The target is a bacterial pyridoxamine 5'-phosphate oxidase N-terminal domain-containing protein.

Target sequence: MISPEHQLLFKAILHNQKVAALATLHESEPFVSMTPFAVVPGGHGLVIHVSSLATHTKDMLLNASVGMMVMAPEGSAGTVLALPRVSIQGRAHQCRRESAGYEAVRQAYLDKFPESLELFGFGDFSLFTITPESVRFVAGFGRAMSITPAEFASILAG

Starting minibinder: QDLFDAVLDKYFGGAAKTTVERMFLEKDLDVNKVSDDQKKVIKDNLRYLFERHGASSSVASDLSDEDLDEFLEELLEVMR

Predicted starting complex, target first:
């Protein structure tokens, strides 16, 4: 059972940090990019808003297997090795405009990034949801733990 | 930066600058290798923004595909 202290830190990292490192498979090789992200409604995953022209978008359409890392700001810990962070292995799926959950996911992204409103009018931008399958949380030195997808959702929903 | 802003001022007001910057950052383009298909996407985006932010509907309705081609080429040139 993850402590209330660690739950608060986990929530703070995923709700307050704006960008994630995103790992995709590009021609069977790892490719890492950076992307803004938000937590989906209900806390069961993350959402990104990406252009069809970007390498990571093309990669995710061909292979849904992705990694994401979100870390606390540099300088927020006494040493860089103690920097709190969340590493996620999961799957990326396009959240199509026609799907029942689209508007809620779109609004969650826009609540965090209101300046992105006009990008939703571009024909090449799409929402992708990232569903966790394996999550590792480092809260600090000697404080590494695994978070189940159910715990991920429970923590971020509250 | 200053040259990019000058090209934007020629075609748009200040409100569109942030959005145009973001659209290029999010597209992950190699500005030296932009294909015709990629240019079409960018031009569609620019036309959408022009329709939202243009100073006059008559000016917006007069913006030709050649004007968009010229605008895009100016943007790419200052980004190189």
């Amino acid at each position: 059972m993850i402590s209330p202290e660690h739950q608060l830190l986990f929530k703070a990292i995923l709700h307050n940090q704006k960008v994630a490192a995103l790992a995709t498979l590009h021609e069977s090789e790892p490719f890492v990019s950076m992307t803004p992200f938000a937590v989906v409604p209900g806390g069961h995953g993350l959402v990104i808003h990406v252009s069809s022209l970007a390498t990571h978008t093309k990669d995710m359409l061909l292979n849904a297997s992705v990694g994401m890392m979100v870390m606390a700001p540099e300088g927020s810990a006494g040493t860089v090795l103690a920097l709190p962070r969340v590493s996620i292995q999961g799957r990326a799926h396009q959240c199509r405009r026609e799907s029942a959950g689209y508007e809620a996911v779109r609004q969650a992204y826009l609540d965090k990034f209101p300046e992105s409103l006009e990008l939703f009018g571009f024909g090449d931008f799409s929402l992708f949801t990232i569903t966790p399958e394996s999550v590792r949380f480092v809260a600090g030195f000697g404080r590494a733990m695994s978070i189940t997808p159910a715990e991920f959702a429970s923590i971020l929903a509250g | 930066q200053d040259l990019f802003d000058a090209v934007l001022d020629k075609y748009f007001g200040g409100a569109a600058k942030t959005t145009v910057e973001r659209m290029f950052l999010e597209k992950d383009l190699d500005v030296n290798k932009v294909s015709d298909d990629q240019k079409k996407v960018i031009k569609d985006n620019l036309r959408y923004l022009f329709e939202r932010h243009g100073a006059s509907s008559s000016v917006a309705s007069d913006l030709s595909d050649e004007d968009l081609d010229e605008f895009l080429e100016e943007l790419l040139e200052v980004m190189r």

All structures and binding outcomes here are computer predictions, not measurements.

## Round 1: Lys43Arg

If Lys43Arg is introduced, the predicted verdict for binding is no real change. This position in the binder's third helix makes no steady target contact with either basic side chain. The template, meaning the best design so far, remains the starting sequence.

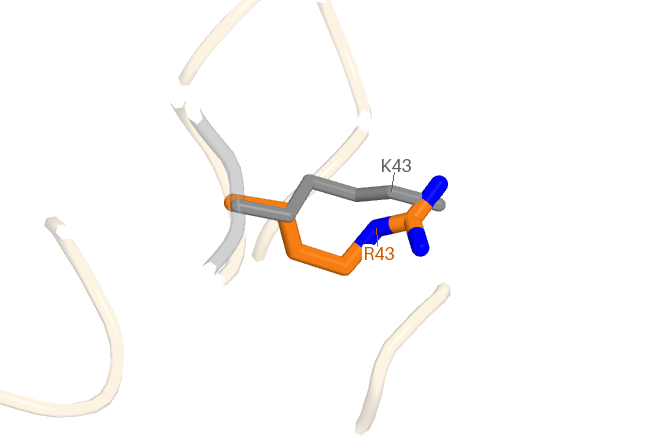
Lys43Arg, with the old side chain gray and the new one orange; target residues, blue in these close-ups, are too distant to appear. Dashes in these pictures mark polar contacts in a single prediction; only those that persist from model to model count as bonds in the text.

## Round 2: Asn32Ser

The computed outcome of Asn32Ser is essentially unchanged binding. Neither small polar residue engages the target steadily from this binder loop, and the template keeps Asn32.

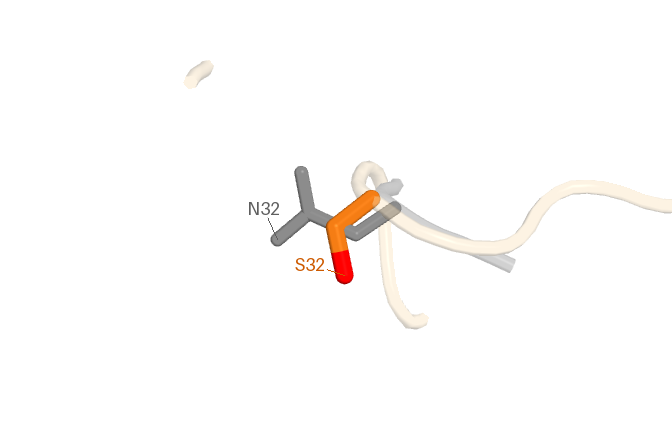
Asn32Ser, with no target residue near enough to draw.

## Round 3: Glu26Gln

The Glu26Gln variant is predicted to bind more strongly than the template. In the binder's second helix, Glu26 packs against the target's Phe125. Glutamine keeps that contact and adds a hydrogen bond to the backbone of the target's His49. The likely advantage is that an amide of the same size can donate a hydrogen bond and brings no charge against the aromatic ring. This variant becomes the template.

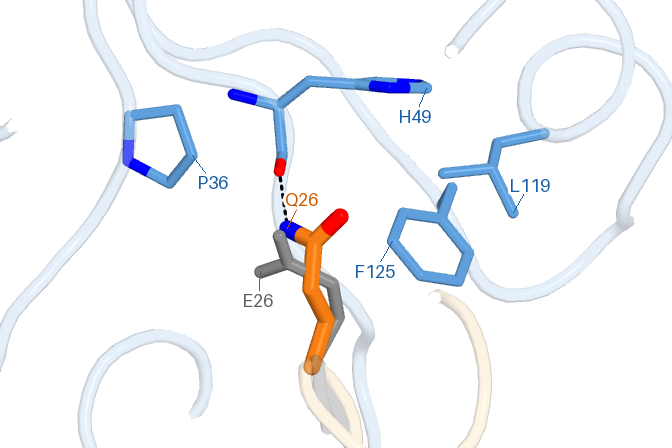
Glu26Gln with the target's Pro36, His49, Leu119 and Phe125.

## Round 4: Met23Trp

With Met23Trp, the predicted verdict is severe impairment of binding. Met23, in the second helix, rests on the target's Phe122, while the tryptophan variant cannot be placed on the target with confidence. A rigid double ring may be too bulky where flexible methionine fits, though there are no reliable contacts to confirm this. Met23 stays.

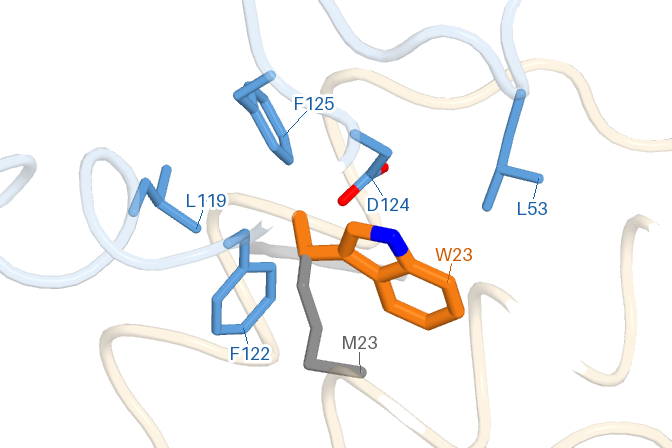
Met23Trp with the target's Leu53, Leu119, Phe122, Asp124 and Phe125.

## Round 5: Leu49Glu

The outcome of Leu49Glu is a large predicted loss of binding. From the third helix, the binder's Leu49 packs against the target's Glu118 and Phe122. With glutamate, no dependable bound arrangement emerges. Replacing a hydrophobic group with a carboxylate beside another acid and an aromatic ring plausibly costs both packing and charge compatibility. The template keeps Leu49.

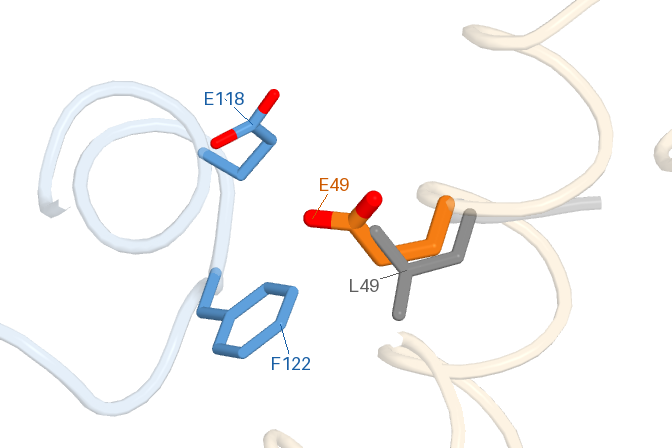
Leu49Glu with the target's Glu118 and Phe122.

## Round 6: Gln26Tyr/Leu49Phe/His53Asn

The Gln26Tyr/Leu49Phe/His53Asn variant is expected to bind far less strongly than the template. Tyr26 lies against the target's Pro36, Leu119 and Phe125 but gives up the backbone hydrogen bond to His49. Phe49 still touches the target's Glu118 but loses Phe122. Asn53, in the third helix, keeps histidine's hydrogen bond to Glu118 without its packing.

Elsewhere, the binder's Arg52 loses its salt bridge to Glu118, and its Asp28 gains a hydrogen bond to the target's Thr55. The new contacts apparently fail to make up for those lost, but no single substitution can be blamed. None is kept.

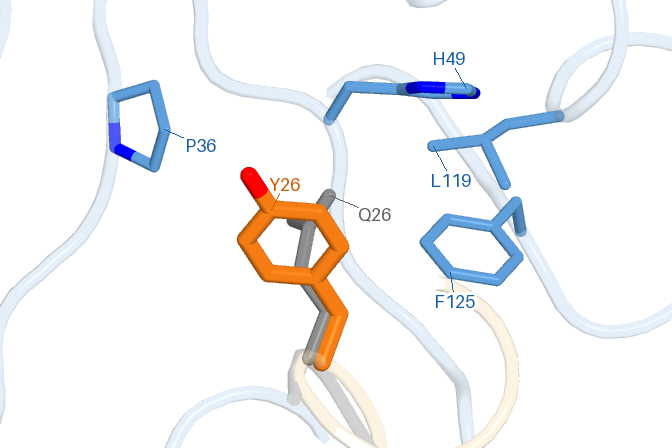
Gln26Tyr with the target's Pro36, His49, Leu119 and Phe125.

## Round 7: Lys27Arg/Leu29Ile/Gln38Ser

If Lys27Arg/Leu29Ile/Gln38Ser is introduced, modelled binding is heavily impaired. Arg27, in the second helix, preserves lysine's packing on the target's Leu53 and its salt bridge to Asp124. It also reaches Phe125 and hydrogen-bonds to Ser51. Ser38, in the third helix, still touches Leu53.

However, loop residue 29 loses its hold on Leu53 as isoleucine, and the binder's Asn45 no longer hydrogen-bonds to Asp124. Poorer coverage of Leu53 may contribute, but the contacts do not clearly account for so large a drop. The template is unchanged.

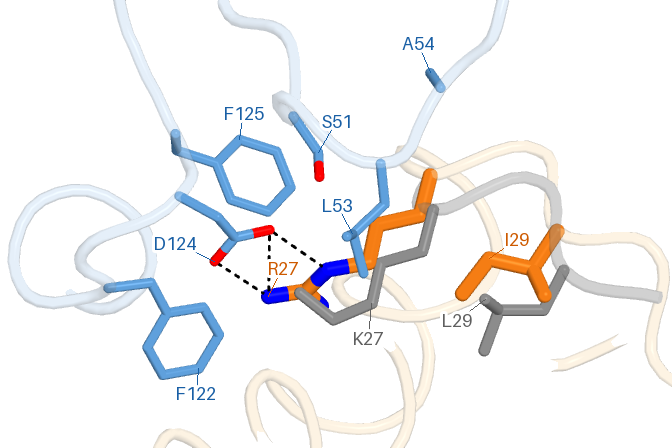
Lys27Arg and Leu29Ile with the target's Ser51, Leu53, Ala54, Phe122, Asp124 and Phe125.

## Round 8: Asn45Asp

The predicted outcome of Asn45Asp is no real change in binding. This third-helix residue still packs on the target's Phe122, but its hydrogen bond to Asp124 gives way to a close approach of like charges. The contacts do not explain why this is tolerated, although the result suggests that the hydrogen bond is dispensable. Asn45 stays.

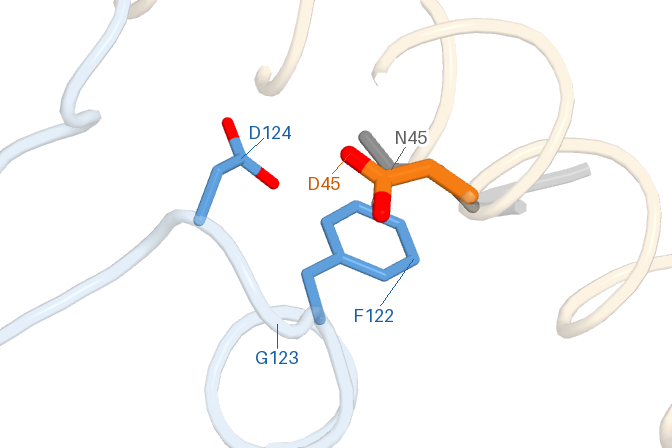
Asn45Asp with the target's Phe122, Gly123 and Asp124.

## Round 9: Arg22Pro

The Arg22Pro variant is computed to bind much more weakly than the template. Arg22 packs against the target's Glu115 and forms a salt bridge with it, whereas proline makes no steady contact. The binder's Leu49 also loses its packing on Glu118. Proline lacks the backbone NH that a helix needs, so it may distort the second helix and disturb the wider interface. Arg22 is retained.

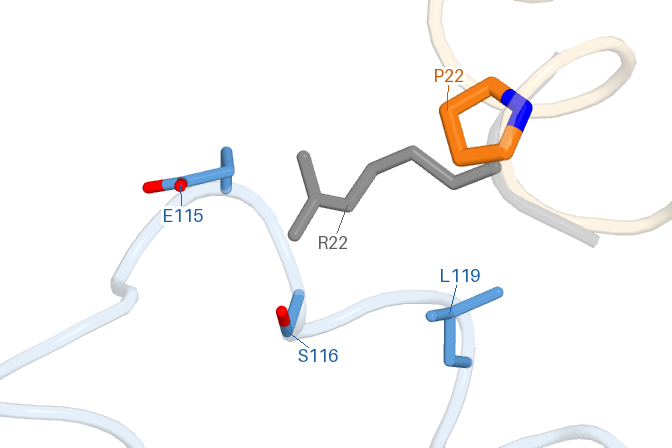
Arg22Pro with the target's Glu115, Ser116 and Leu119.

## Round 10: Met23Phe

With Met23Phe, the verdict is impaired binding in the prediction. Phenylalanine keeps the contact with the target's Phe122 and adds Phe125, but the binder's Leu49 comes away from Glu118. Together with the larger setback from tryptophan, this suggests that rigid aromatic bulk fits position 23 poorly and shifts nearby packing. Methionine stays.

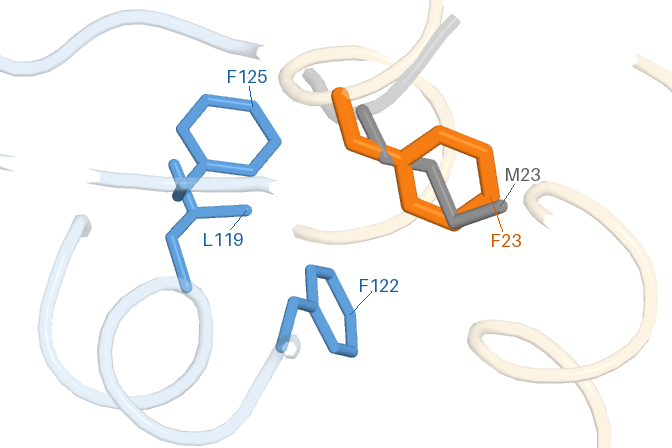
Met23Phe with the target's Leu119, Phe122 and Phe125.

## Round 11: Lys27Gln/Gln38Glu/Val41Thr

The outcome of Lys27Gln/Gln38Glu/Val41Thr is a predicted gain in binding. Gln27 trades lysine's salt bridge with the target's Asp124 for a hydrogen bond, and packs on Ser51 and Phe125 as well as Leu53. Glu38 stays against Leu53 and adds a salt bridge to the target's Lys58. Thr41, in the third helix, keeps valine's contacts with Leu53 and Asp124. Meanwhile, the binder's Arg22 loses its salt bridge to Glu115.

The new charge pair and the broader packing at position 27 are both plausible contributors, but their effects cannot be separated. All three substitutions enter the template.

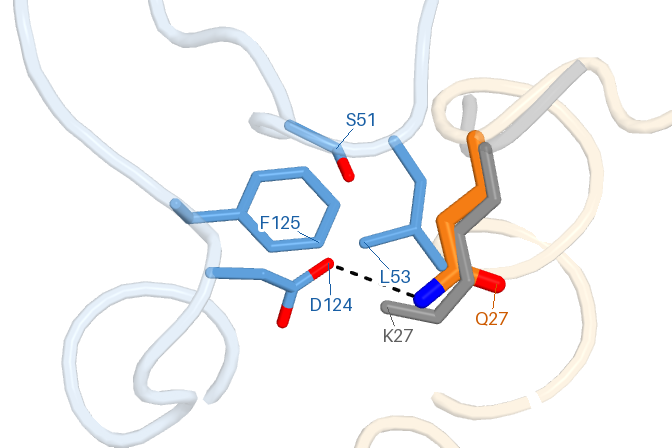
Lys27Gln with the target's Ser51, Leu53, Asp124 and Phe125.

## Round 12: Arg22Tyr/Tyr48Phe/Leu49Ser

The Arg22Tyr/Tyr48Phe/Leu49Ser variant is predicted to bind less strongly than the template. Tyr22 packs on the target's Glu115 as arginine does. Phe48, in the third helix, keeps tyrosine's contacts with Gly121 and Phe122 and adds Glu118. Ser49 hydrogen-bonds to Glu118 but gives up leucine's packing on it and on Phe122.

Around the target's Glu118, the binder's Thr19 and Arg52 gain packing, while the Arg52 salt bridge and the His53 packing disappear. Losing leucine is a reasonable suspect, given round 5, but it is not isolated here. The set is dropped.

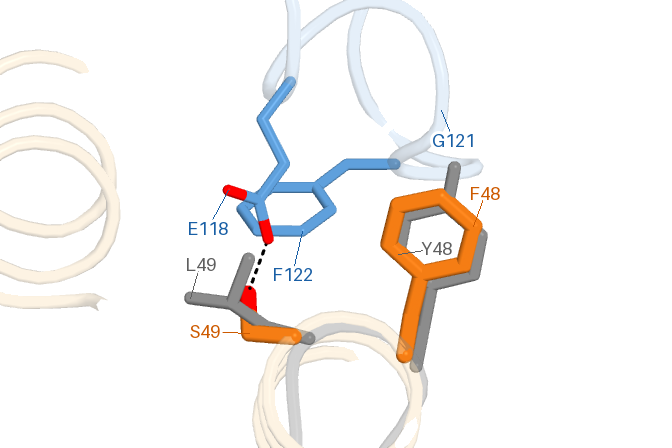
Tyr48Phe and Leu49Ser with the target's Glu118, Gly121 and Phe122.

## Round 13: Leu3Ala/Arg22Gln/Leu25Ala

If Leu3Ala/Arg22Gln/Leu25Ala is introduced, computed binding stays about level. Positions 3 and 25, in the first and second helices, have no steady target contact before or after. Gln22 hydrogen-bonds to the target's Ser116 and the backbone of Glu115, and packs on Glu115 and Leu119. The binder's Gln27, however, loses contact with Phe125.

Position 22 appears not to need a positive charge, which supports a backbone explanation for the proline result. The template stays as it is.

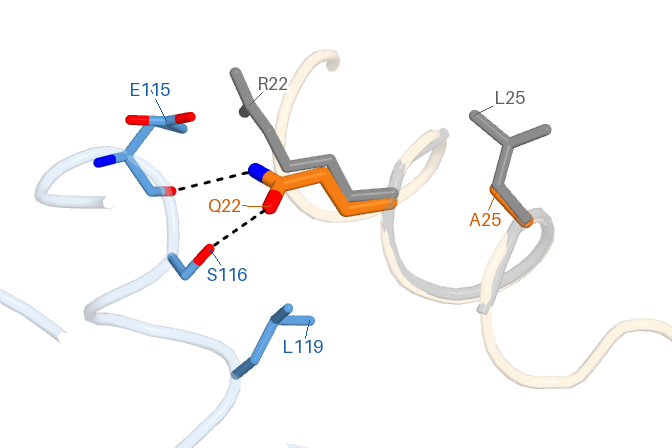
Arg22Gln and Leu25Ala with the target's Glu115, Ser116 and Leu119.

## Round 14: Gln1Met

The modelled outcome of Gln1Met is no appreciable change in binding. The binder's N-terminal residue has no steady target contact in either form, and Gln1 remains.

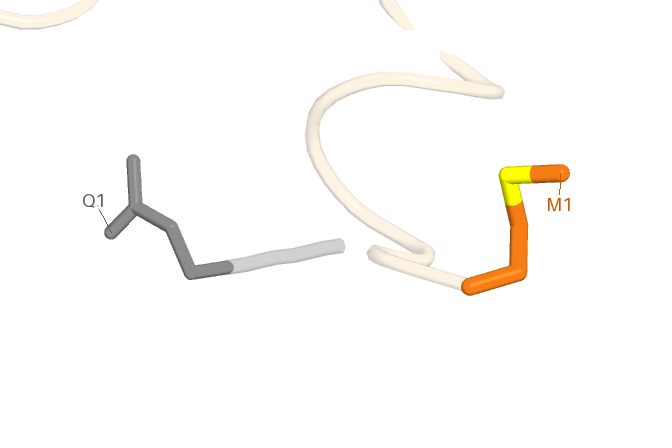
Gln1Met, with the old binder overlaid on the new pose and no target residue in drawing range.

## Round 15: Glu70Asp

The Glu70Asp variant is expected to bind about as strongly as the template. Shortening this acid in the fourth helix neither makes nor breaks a steady target contact. Glu70 stays.

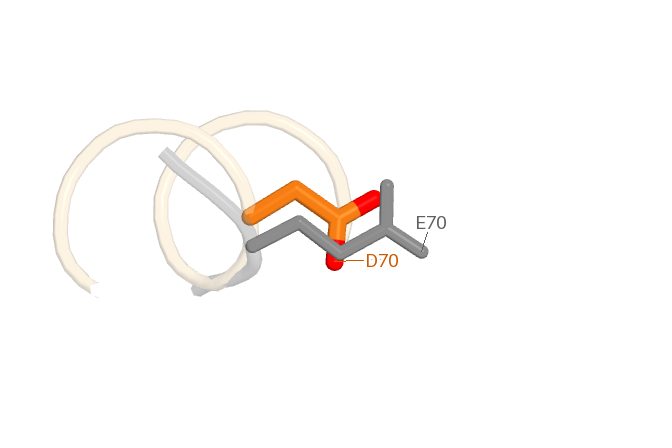
Glu70Asp, with no target residue close enough to show.

## Round 16: Gln26Gly

With Gln26Gly, the predicted verdict is a steep fall in binding. Glycine loses both the hydrogen bond to the target's His49 backbone and the packing on Phe125, and only grazes Met34. The binder's neighboring Gln27 picks up a hydrogen bond to the Ser51 backbone but lets go of Leu53 and Asp124. Removing the side chain probably leaves a gap, and glycine may also loosen the helix. Gln26 is kept.

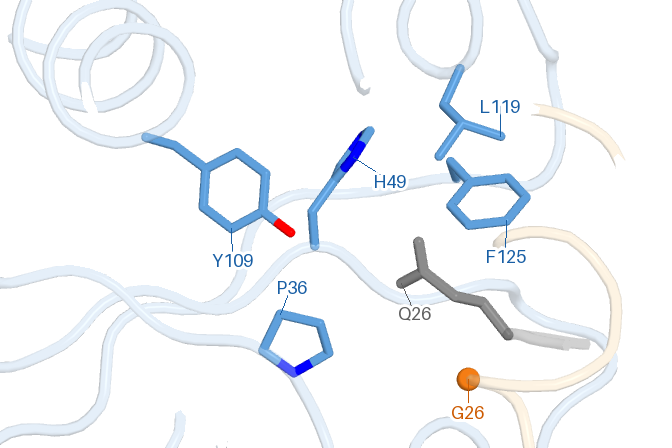
Gln26Gly with the target's Pro36, His49, Tyr109, Leu119 and Phe125.

## Round 17: Thr18Leu

The outcome of Thr18Leu is no real change in predicted binding. Although position 18 lies in the second helix, neither side chain steadily touches the target. The template keeps Thr18.

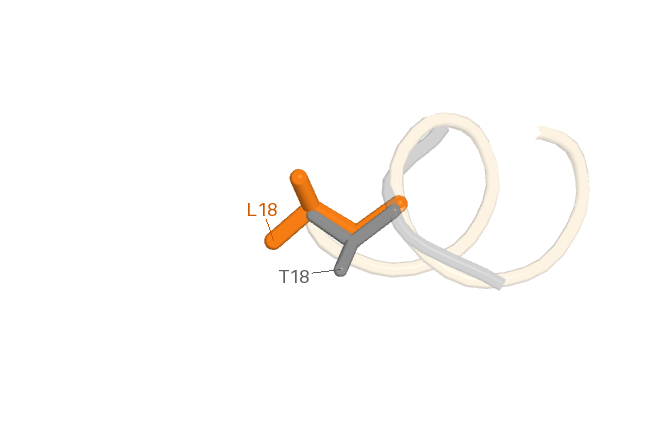
Thr18Leu, with no target residue near enough to appear.

## The best design and what the target favors

The best design is the round 11 template, carrying Glu26Gln/Lys27Gln/Gln38Glu/Val41Thr. It is predicted to bind far better than the starting design, with a confidently modelled interface.

Final sequence: QDLFDAVLDKYFGGAAKTTVERMFLQQDLDVNKVSDDEKKTIKDNLRYLFERHGASSSVASDLSDEDLDEFLEELLEVMR

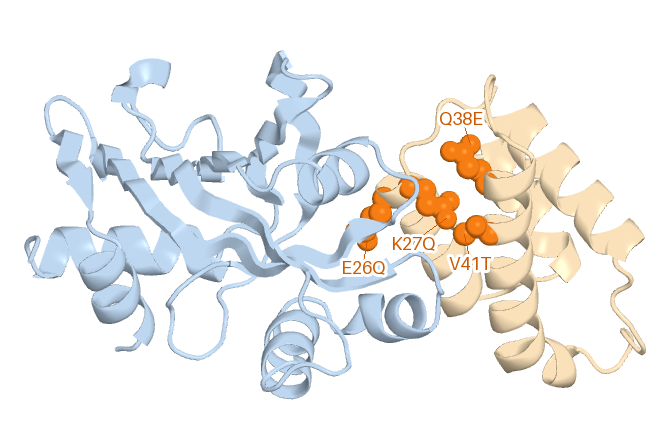
The final complex, with the target pale blue, the binder pale orange and the side chains that differ from the start as orange spheres.

The predictions favor a binder whose second and third helices cover the target's Phe122, Phe125 and Leu53, with polar partners around them. Binder residues Thr19, Met23, Asn45, Tyr48 and Leu49 surround Phe122. Positions 23 and 49 appear to need medium-sized aliphatic side chains, with methionine and leucine the best tried. At position 26, glutamine gives the only predicted gain traced to a single substitution, resting on the target's Phe125 while hydrogen-bonding to its His49 backbone.

The binder's Gln27, Glu38 and Thr41 are favored as a set. They join Leu29 around the target's Leu53 and supply polar partners for its Asp124 and Lys58. The binder's Arg52 and His53 pair with the target's Glu118 and seem worth preserving, though neither is tested alone. Position 45 accepts asparagine or aspartate, position 22 appears to accept arginine or glutamine, and the substitutions away from the interface make little difference.

The predictions argue against aromatic bulk at 23, an acid at 49, proline at 22 and glycine at 26. Extra contacts alone are a poor guide, since several variants gain them at one position, lose others nearby and are predicted to bind more weakly.